# An antibody Fv against the small subunit of acetolactate synthase

An arginine at the end of a helix stands among the residues of this site, offering a long side chain to pack against and a positive tip that can donate hydrogen bonds. It belongs to the target, the small subunit of acetolactate synthase from an unclassified Candidatus Omnitrophota bacterium. None of the antibodies described here has been made or assayed, and all structures and effects on binding are predictions.

Target sequence: MASERHTISCLVENHFGVLSRVSGLISARGFNIDSLTVSTTEDPTISRMTIVVDADALKLEQVKHQLYRLIDVIDVQELREGAFIDRELLLARVNANGAARAELERVASQFGGKLADAGDRSVVIEASGDTKTLDRLVERLKPHGITKLVRTGRVALEK

Starting Fv: VH: EVQLVESGGGLVQPGGSLRLSCAASGYTFSRGAINWVRQAPGKGLEWVGWINARTGRPTYAADFKRRFTFSLDTSKSTAYLQMNSLRAEDTAVYYCAKYVRVEELPWGNVMVWGQGTLVTVSS VL: DIQMTQSPSSLSASVGDRVTITCSASQDIIKDLNWYQQKPGKAPKVLIYFASNLLSGVPSRFSGSGSGTDFTLTISSLQPEDFATYYCQQDIPDPLTFGQGTKVEIK

Predicted complex (target, then binder):
Amino acid sequence: MASERHTISCLVENHFGVLSRVSGLISARGFNIDSLTVSTTEDPTISRMTIVVDADALKLEQVKHQLYRLIDVIDVQELREGAFIDRELLLARVNANGAARAELERVASQFGGKLADAGDRSVVIEASGDTKTLDRLVERLKPHGITKLVRTGRVALEK
Amino acid sequence: EVQLVESGGGLVQPGGSLRLSCAASGYTFSRGAINWVRQAPGKGLEWVGWINARTGRPTYAADFKRRFTFSLDTSKSTAYLQMNSLRAEDTAVYYCAKYVRVEELPWGNVMVWGQGTLVTVSS
Amino acid sequence: DIQMTQSPSSLSASVGDRVTITCSASQDIIKDLNWYQQKPGKAPKVLIYFASNLLSGVPSRFSGSGSGTDFTLTISSLQPEDFATYYCQQDIPDPLTFGQGTKVEIK
């Protein structure tokens, strides 16, 4: 039935091949990964993967249990809506002509962002914020014509 | 090569206690969970639970939660199954087992088993 | 819990016969199913993982198929060393559950 976006925080040993094994496990089961971020933790031998998965609740439990069986996986935690802080960085190249440039600068400022580059025919907008806020920014930019969009994917920390 | 050796089985009276050992070798002990599975004589296989070897956090199948306890001694690369208030129905071969990575498939894993230790609960 | 129903519980067959064993899960387990062989006095050994992947070193006469809830183990031409008990196991640890087993005996 309807799938939802879920955020999984997966703590792994920082060994060769871990990312390939985690992503392979998920893709072999047909789950849709919306985003995946990986970085070392305060302990450089341990990394945290933040995985946003598009799944229903039953399939989410399967993903969590399957990840936990991988040798390199230390812990798997679902981050529940309202119980975590998330951030993402966005860069968007947007068509800009004449007066549109001033409007785009104003839109960027409304979302706490800025113009990272400004050319004759396009601008690059930079913003950071939670995923929902950045989604709204993308919707505000669409009428101007987004030619390239780059997003880091969610990083998240439990409150 | 991953090897698991169970020991500590034997004859015990109903209501008694027994501690099983699972000596692990051939890998870094903190990497991966130790599973316990049992098989009553002439019967099928029943998962008892597992323990995370890095964190020490156990997960028990519901039927065993009250009477069985998992623990670790990392200095000896050994997992333990403490069984209390034993009943005749707990008579079984007890295995420890661990998932290992399959070489042909980076995300694949399969369970390797020890040879088992027999627990007999009889008056 | 996910219930695994295995059929038949036993069968008699001759060397060279084609043997088919089935396993049904009480809910969708995708392809998270393994097949084990167990000989008397020995621990189970994995033959097939993720429903259809043959473990290295296992003879090619063994094959597995299925997804979702219904799975099949096939031995294309039974050999003397294949007389054993076979178990399916669903691979989701909440809890892990096994079929009741199928004893394959010499006719």

Antibody residues carry the prefix VH or VL and are numbered sequentially along each chain; residues without a prefix are the target's. Each candidate is made from, and compared with, the baseline, meaning the best design so far.

## Around Arg69 and Arg29

Mutating VH Asn109 to Thr leaves predicted binding about the same. In CDR-H3, the asparagine hydrogen-bonds to the side chain and backbone of Arg69, the helix-end arginine. The shorter threonine only grazes it, and VH Trp50 also loses its packing there. These contacts appear dispensable, but nothing is gained and the baseline stands.

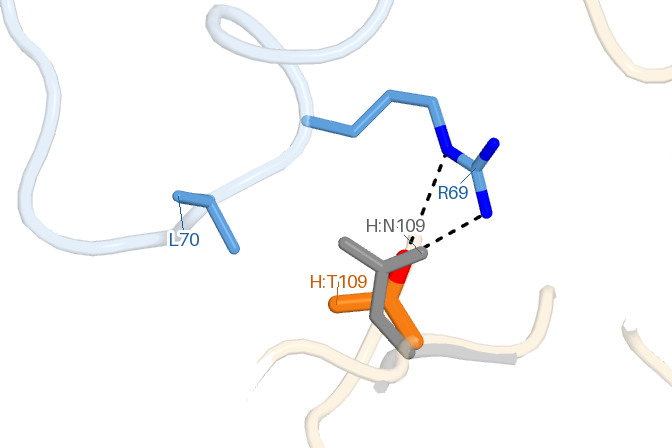
VH Asn109 to Thr beside Arg69 and Leu70, with the old side chain in gray, the new one in orange and target residues in blue. Throughout, dashed lines are the polar contacts of just the one model drawn; the text counts only contacts that most of the models share.

VL Asp32 to Leu makes the Fv far less likely to bind, by the model. This CDR-L1 aspartate forms a salt bridge with Arg29 and both hydrogen-bonds to and packs against Gln66. With leucine, the antibody has no reliable placement on the target. The likely cause is a hydrocarbon side chain set among polar groups that it cannot satisfy. The aspartate stays.

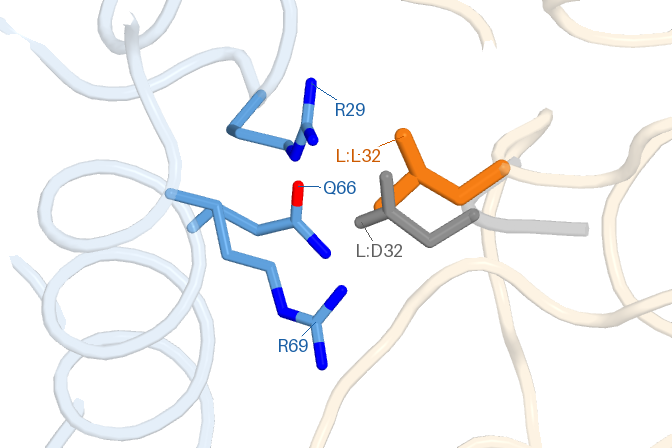
VL Asp32 to Leu, with Arg29, Gln66 and Arg69.

The next candidate combines VH Arg57 to Leu with VL Ile92 to Glu and is predicted to impair binding. In CDR-H2, leucine gives up the arginine's salt bridge to Asp75 and finds no lasting partner. In CDR-L3, glutamate keeps the isoleucine's packing on Gln62, loses that on His65 and adds a backbone-mediated hydrogen bond with Arg69. The bonds from VH Asn52 to Ile74 and from VL Asp32 to Gln66 also disappear. Either mutation could be responsible, and neither is kept.

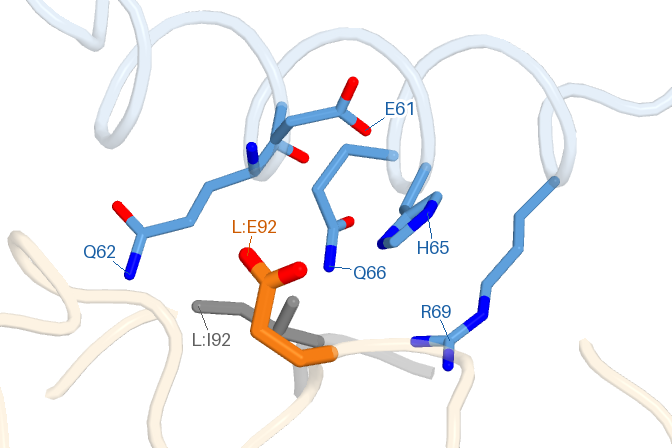
VL Ile92 to Glu, with Gln62, His65, Gln66 and Arg69.

Changing VL Asp91 to Tyr is predicted to destabilize the complex severely. The CDR-L3 aspartate lies against Arg69, pairs with its charge and makes backbone-mediated hydrogen bonds with Gln66 and Arg69. The tyrosine candidate cannot be positioned with confidence, so it is dropped. A bulky neutral ring probably both crowds this spot and deprives the arginine of a countercharge.

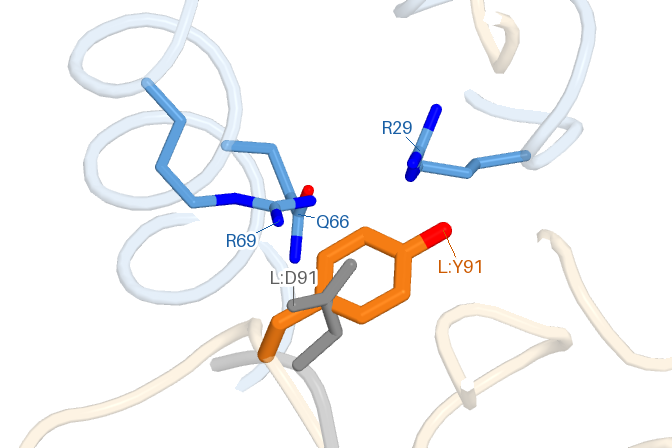
VL Asp91 to Tyr laid onto the baseline's pose, with Arg29, Gln66 and Arg69.

## Along the helix bearing Gln62 and His65

With VL Asp28 changed to Thr, the model finds binding about as likely as before. This CDR-L1 position has a backbone-mediated hydrogen bond with Gln62 in both designs, which would explain why the side chain matters little. The baseline is unchanged.

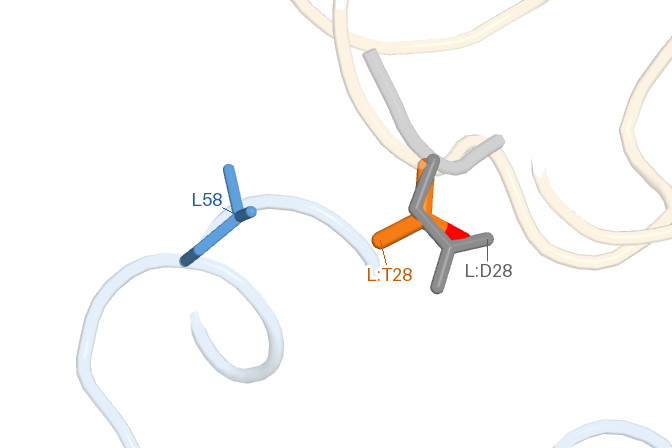
VL Asp28 to Thr, near Leu58.

VL Pro93 to Val is predicted to improve binding. The CDR-L3 proline rests on His65, whereas valine only brushes His65 and Glu61. The gains come next door, where VL Asp91 and VL Ile92 form new backbone-mediated hydrogen bonds with His65 and Gln66, respectively. Removing the proline ring may let the loop settle better along the helix. This candidate becomes the baseline despite losing the packing of VH Trp50 on Arg69 and the bonds from VL Asp28 to Gln62 and VL Asp32 to Gln66.

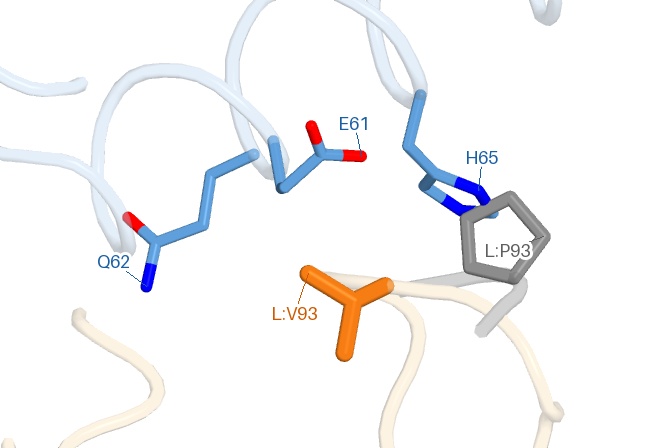
VL Pro93 to Val, with the earlier antibody laid onto the new pose beside Glu61, Gln62 and His65.

## The flanks, from Ile74 to Arg29

Replacing VH Arg54 with Tyr has no clear effect on predicted binding. The CDR-H2 arginine bridges to Glu13 and lies against Ile74; tyrosine forgoes the bridge and covers both Ile46 and Ile74. VH Arg31 shifts from Ile71 and Asp72 toward Ile74, while VH Thr55 gains contact with Asp75 and VH Trp107 with Arg29. Added packing seems to offset the lost ion pairs on this mixed strand surface, and the arginine is retained.

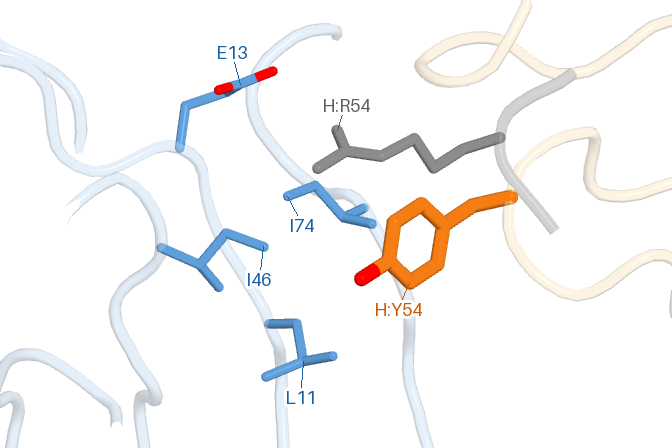
VH Arg54 to Tyr, with Glu13, Ile46 and Ile74.

The candidate with VL Ile30 to Asn is about as likely to bind as the baseline, by the model. Isoleucine in CDR-L1 leans on Arg29, which asparagine scarcely reaches, and VL Asp94 picks up packing against His65. The isoleucine's contact seems to contribute little, though the mutation brings no advantage and is set aside.

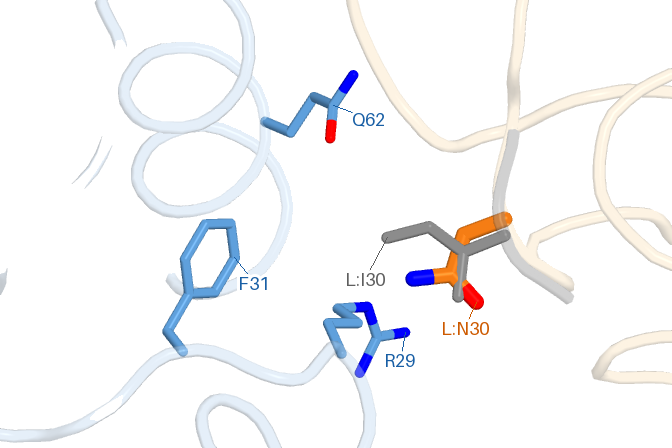
VL Ile30 to Asn, with Arg29, Phe31 and Gln62.

Together, VH Pro106 to Val and VL Asp32 to Thr are predicted to impair binding drastically. The CDR-H3 proline sits at the fringe of Arg21, and the aspartate supplies the salt bridge to Arg29. The model finds no trustworthy arrangement for this candidate, which is discarded. Losing the aspartate is a plausible cause, given the leucine result, but the proline may also be needed to shape its loop.

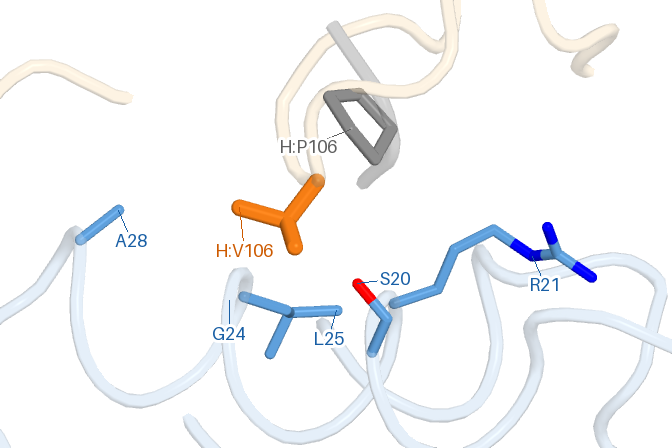
VH Pro106 to Val laid onto the baseline's pose, with Arg21, Gly24, Leu25 and Ala28.

## The backbone from Tyr68 to Ile74 and its surroundings

VH Asn52 to Lys, paired with VH Thr55 to Asn, is predicted to stabilize the complex. Both lie in CDR-H2. Before the change, VH Asn52 hydrogen-bonds to the backbone of Ile74, which VH Thr55 hardly contacts. Afterward, the lysine lies along Tyr68 and donates hydrogen bonds to the backbone of Tyr68, Leu70 and Val73, while the new asparagine takes over the Ile74 bond and adds one to Tyr68.

An ammonium group suits the carbonyl oxygens exposed where a helix ends, although the benefit can be assigned only to the pair. Elsewhere, VH Trp50 returns to Arg69, VL Asp28 regains its bond with Gln62 and VL Ile30 meets Phe31, while VH Arg31 leaves Glu13 and Ile71. Both mutations enter the baseline.

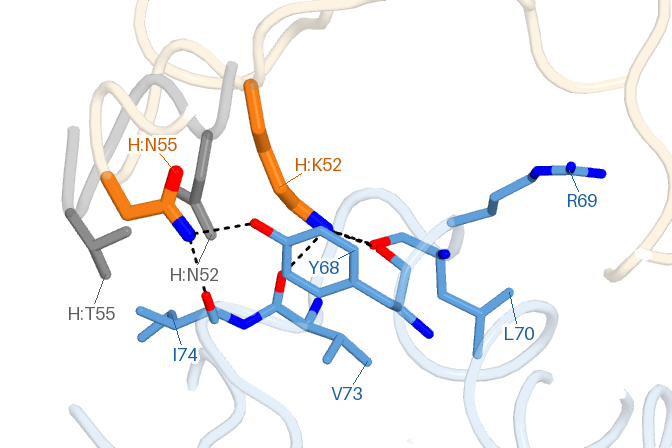
VH Asn52 to Lys and VH Thr55 to Asn, with Tyr68, Leu70, Val73 and Ile74.

For VH Val110 to Thr, predicted binding is essentially unchanged. Neither side chain at this CDR-H3 position keeps contact with the target. VH Trp107 gains packing against Leu25 without evident benefit, and valine remains.

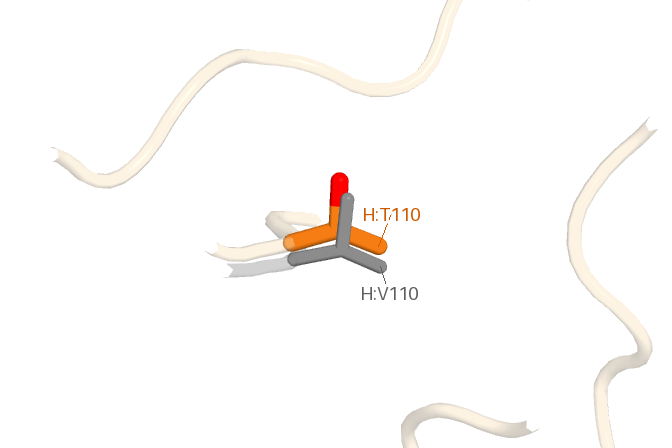
VH Val110 to Thr, with no target residue close enough to be drawn.

VL Asp94 to Thr yields a candidate that is more likely to bind, by the model. Both residues pack against His65 from CDR-L3, but the aspartate's salt bridge with Arg69 is lost. VH Trp50 now reaches His65, VH Trp107 meets Leu25 and VH Asn109 bonds to the Arg69 backbone, while VL Ile30 leaves Phe31 and VL Val93 leaves His65. Since VL Asp91 already pairs with Arg69, a further carboxylate may cost more in desolvation and repulsion than it returns. Threonine is carried forward.

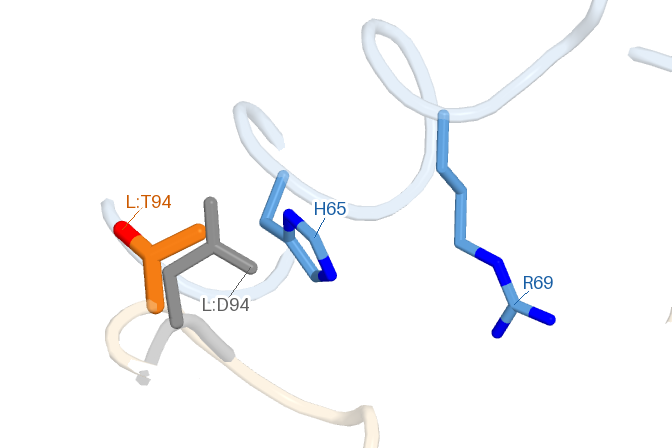
VL Asp94 to Thr, with His65 and Arg69.

The model is largely indifferent to VH Gly32 to Gln. The CDR-H1 glycine just skirts Ile71, and the much longer glutamine makes no persistent contact with the target. VH Trp50 loses its packing on His65 at no apparent cost. The baseline keeps glycine.

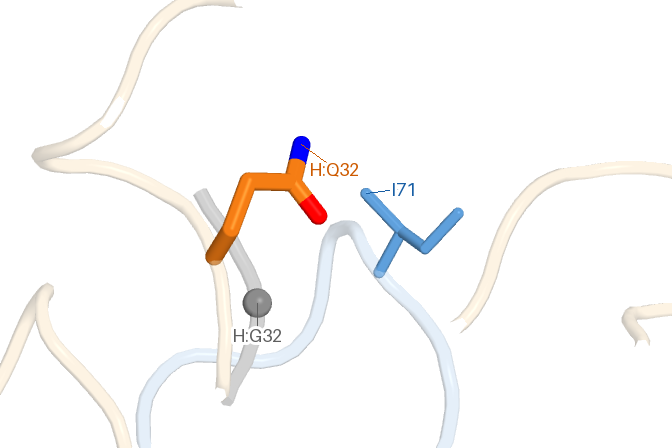
VH Gly32 to Gln, near Ile71.

## CDR-L1 and CDR-L3 against the helices

Mutation of VL Ile30 to Arg is predicted to destabilize the complex. The arginine abandons the isoleucine's packing on Arg29 and hydrogen-bonds to Gln62, but brings its charge close to Lys59. VL Phe50 also loses contact with Ala28. Because asparagine is tolerated here, charge repulsion or added length is a likelier cause than loss of the isoleucine itself. The mutation is not adopted.

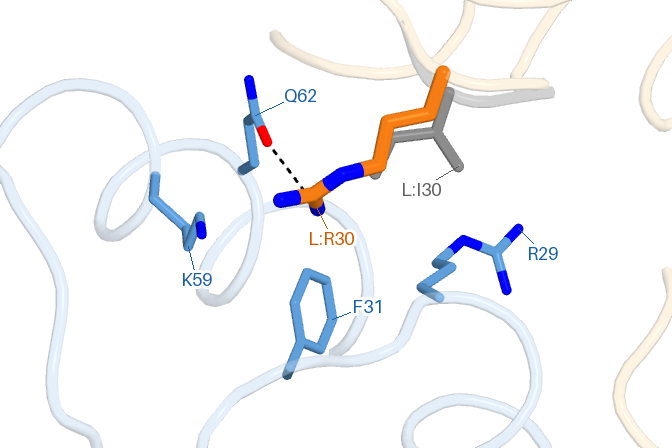
VL Ile30 to Arg, with Arg29, Phe31, Lys59 and Gln62.

VL Thr94 to Val neither improves nor impairs predicted binding appreciably. The two side chains have nearly the same shape, and both sit against His65. The hydroxyl thus seems unnecessary, which suggests that the earlier gain comes from removing the charge or adding a branched side chain. Threonine stays.

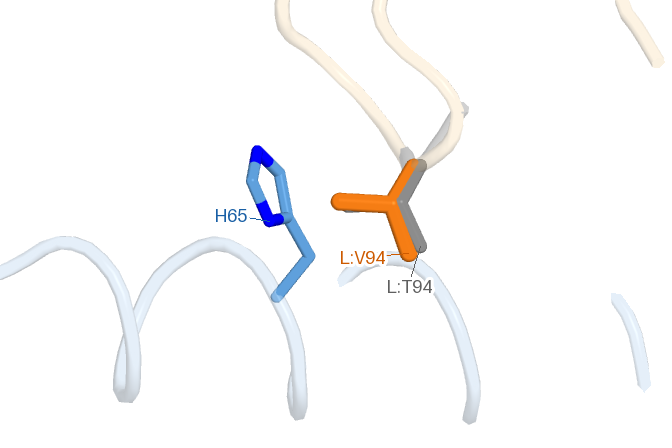
VL Thr94 to Val, beside His65.

A candidate carrying VL Ile30 to Leu and VL Asp32 to Glu is less likely to bind, by the model. Leucine trades packing on Arg29 for glancing contacts with Arg29, Phe31, Lys59 and Gln62. The baseline's aspartate now bridges both Arg29 and Arg69; glutamate preserves these bridges and adds packing on Gln66. VH Arg54 gains contact with Ile46, but VH Asn109 loses a hydrogen bond to Arg69 and VL Phe50 leaves Ala28. The longer acid may displace its neighbors, though the leucine could equally contribute. Neither is kept.

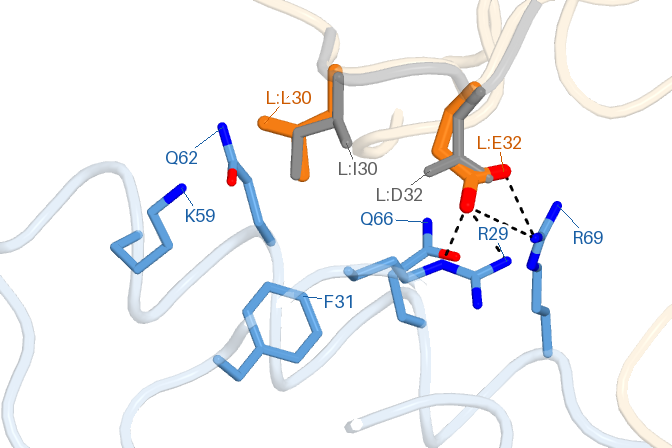
VL Asp32 to Glu and VL Ile30 to Leu, with Arg29, Phe31, Lys59, Gln62, Gln66 and Arg69.

Combining VL Asp32 to Gln with VL Val93 to Leu is predicted to impair binding. Glutamine hydrogen-bonds to Arg29 and rests on Gln66, but cannot reproduce the salt bridges. Leucine extends the valine's packing on Glu61 and Gln62 to His65. VL Ile30 regains Phe31, yet VL Asp91 loses its hydrogen bonds with His65, VH Asn109 loses its bond to the Arg69 backbone, and VH Arg31 approaches the like-charged Arg21. The effects of the two mutations cannot be separated, and the baseline stands.

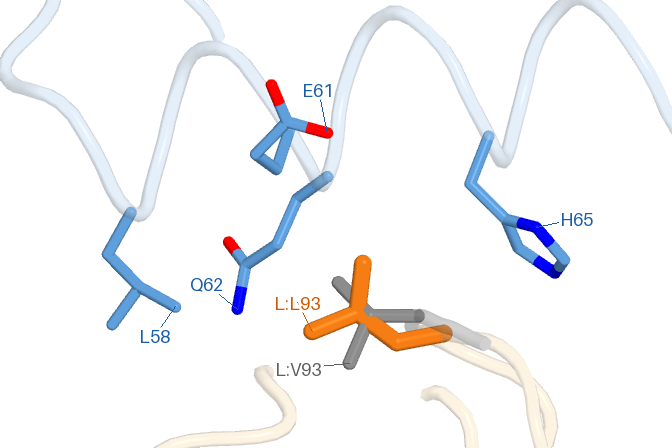
VL Val93 to Leu, with Glu61, Gln62 and His65.

## What the site asks of a binder

The best design overall carries VH Asn52 to Lys, VH Thr55 to Asn, VL Pro93 to Val and VL Asp94 to Thr. By the model, it is far more likely to bind than the starting Fv, and its interface is predicted with confidence.

Final Fv: VH: EVQLVESGGGLVQPGGSLRLSCAASGYTFSRGAINWVRQAPGKGLEWVGWIKARNGRPTYAADFKRRFTFSLDTSKSTAYLQMNSLRAEDTAVYYCAKYVRVEELPWGNVMVWGQGTLVTVSS VL: DIQMTQSPSSLSASVGDRVTITCSASQDIIKDLNWYQQKPGKAPKVLIYFASNLLSGVPSRFSGSGSGTDFTLTISSLQPEDFATYYCQQDIVTPLTFGQGTKVEIK

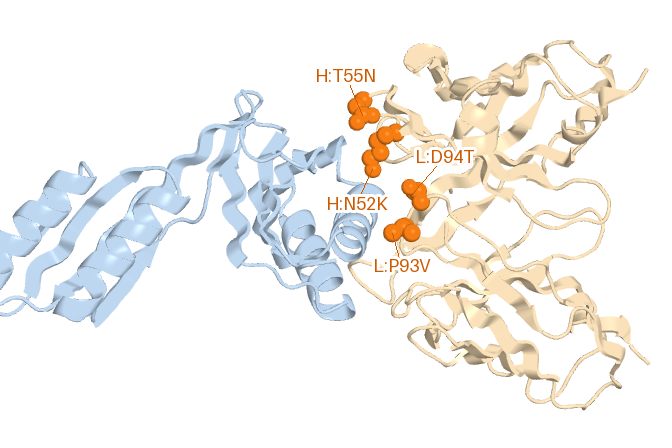
The whole final complex, with the target in pale blue, the antibody in pale orange and the side chains that differ from the start as orange spheres.

The predictions favor short acidic side chains at VL 32 and VL 91, facing Arg29 and Arg69. Every candidate that replaces either aspartate fares worse, although only the leucine and tyrosine substitutions are examined alone. Along the helix bearing His65, they favor valine over proline at VL 93 and a small, neutral, branched residue at VL 94. On the heavy-chain side, they favor lysine at VH 52 together with asparagine at VH 55, donating hydrogen bonds to the backbone between Tyr68 and Ile74.

The modelled interface also rests on aromatic residues that no candidate alters: VH Trp107 and VL Phe50 on the helix bearing Ala28, and VH Trp50 and VH Tyr99 against Arg69. VH Arg57 pairs with Asp75, though its own contribution is not isolated. VH 32, 54, 109 and 110 and VL 28 tolerate the substitutions tried, without gain.

The predictions argue against hydrophobic or bulky replacements for the aspartates at VL 32 and VL 91, against arginine at VL 30 near Lys59, and against an additional acid at VL 94, even though it can form a salt bridge.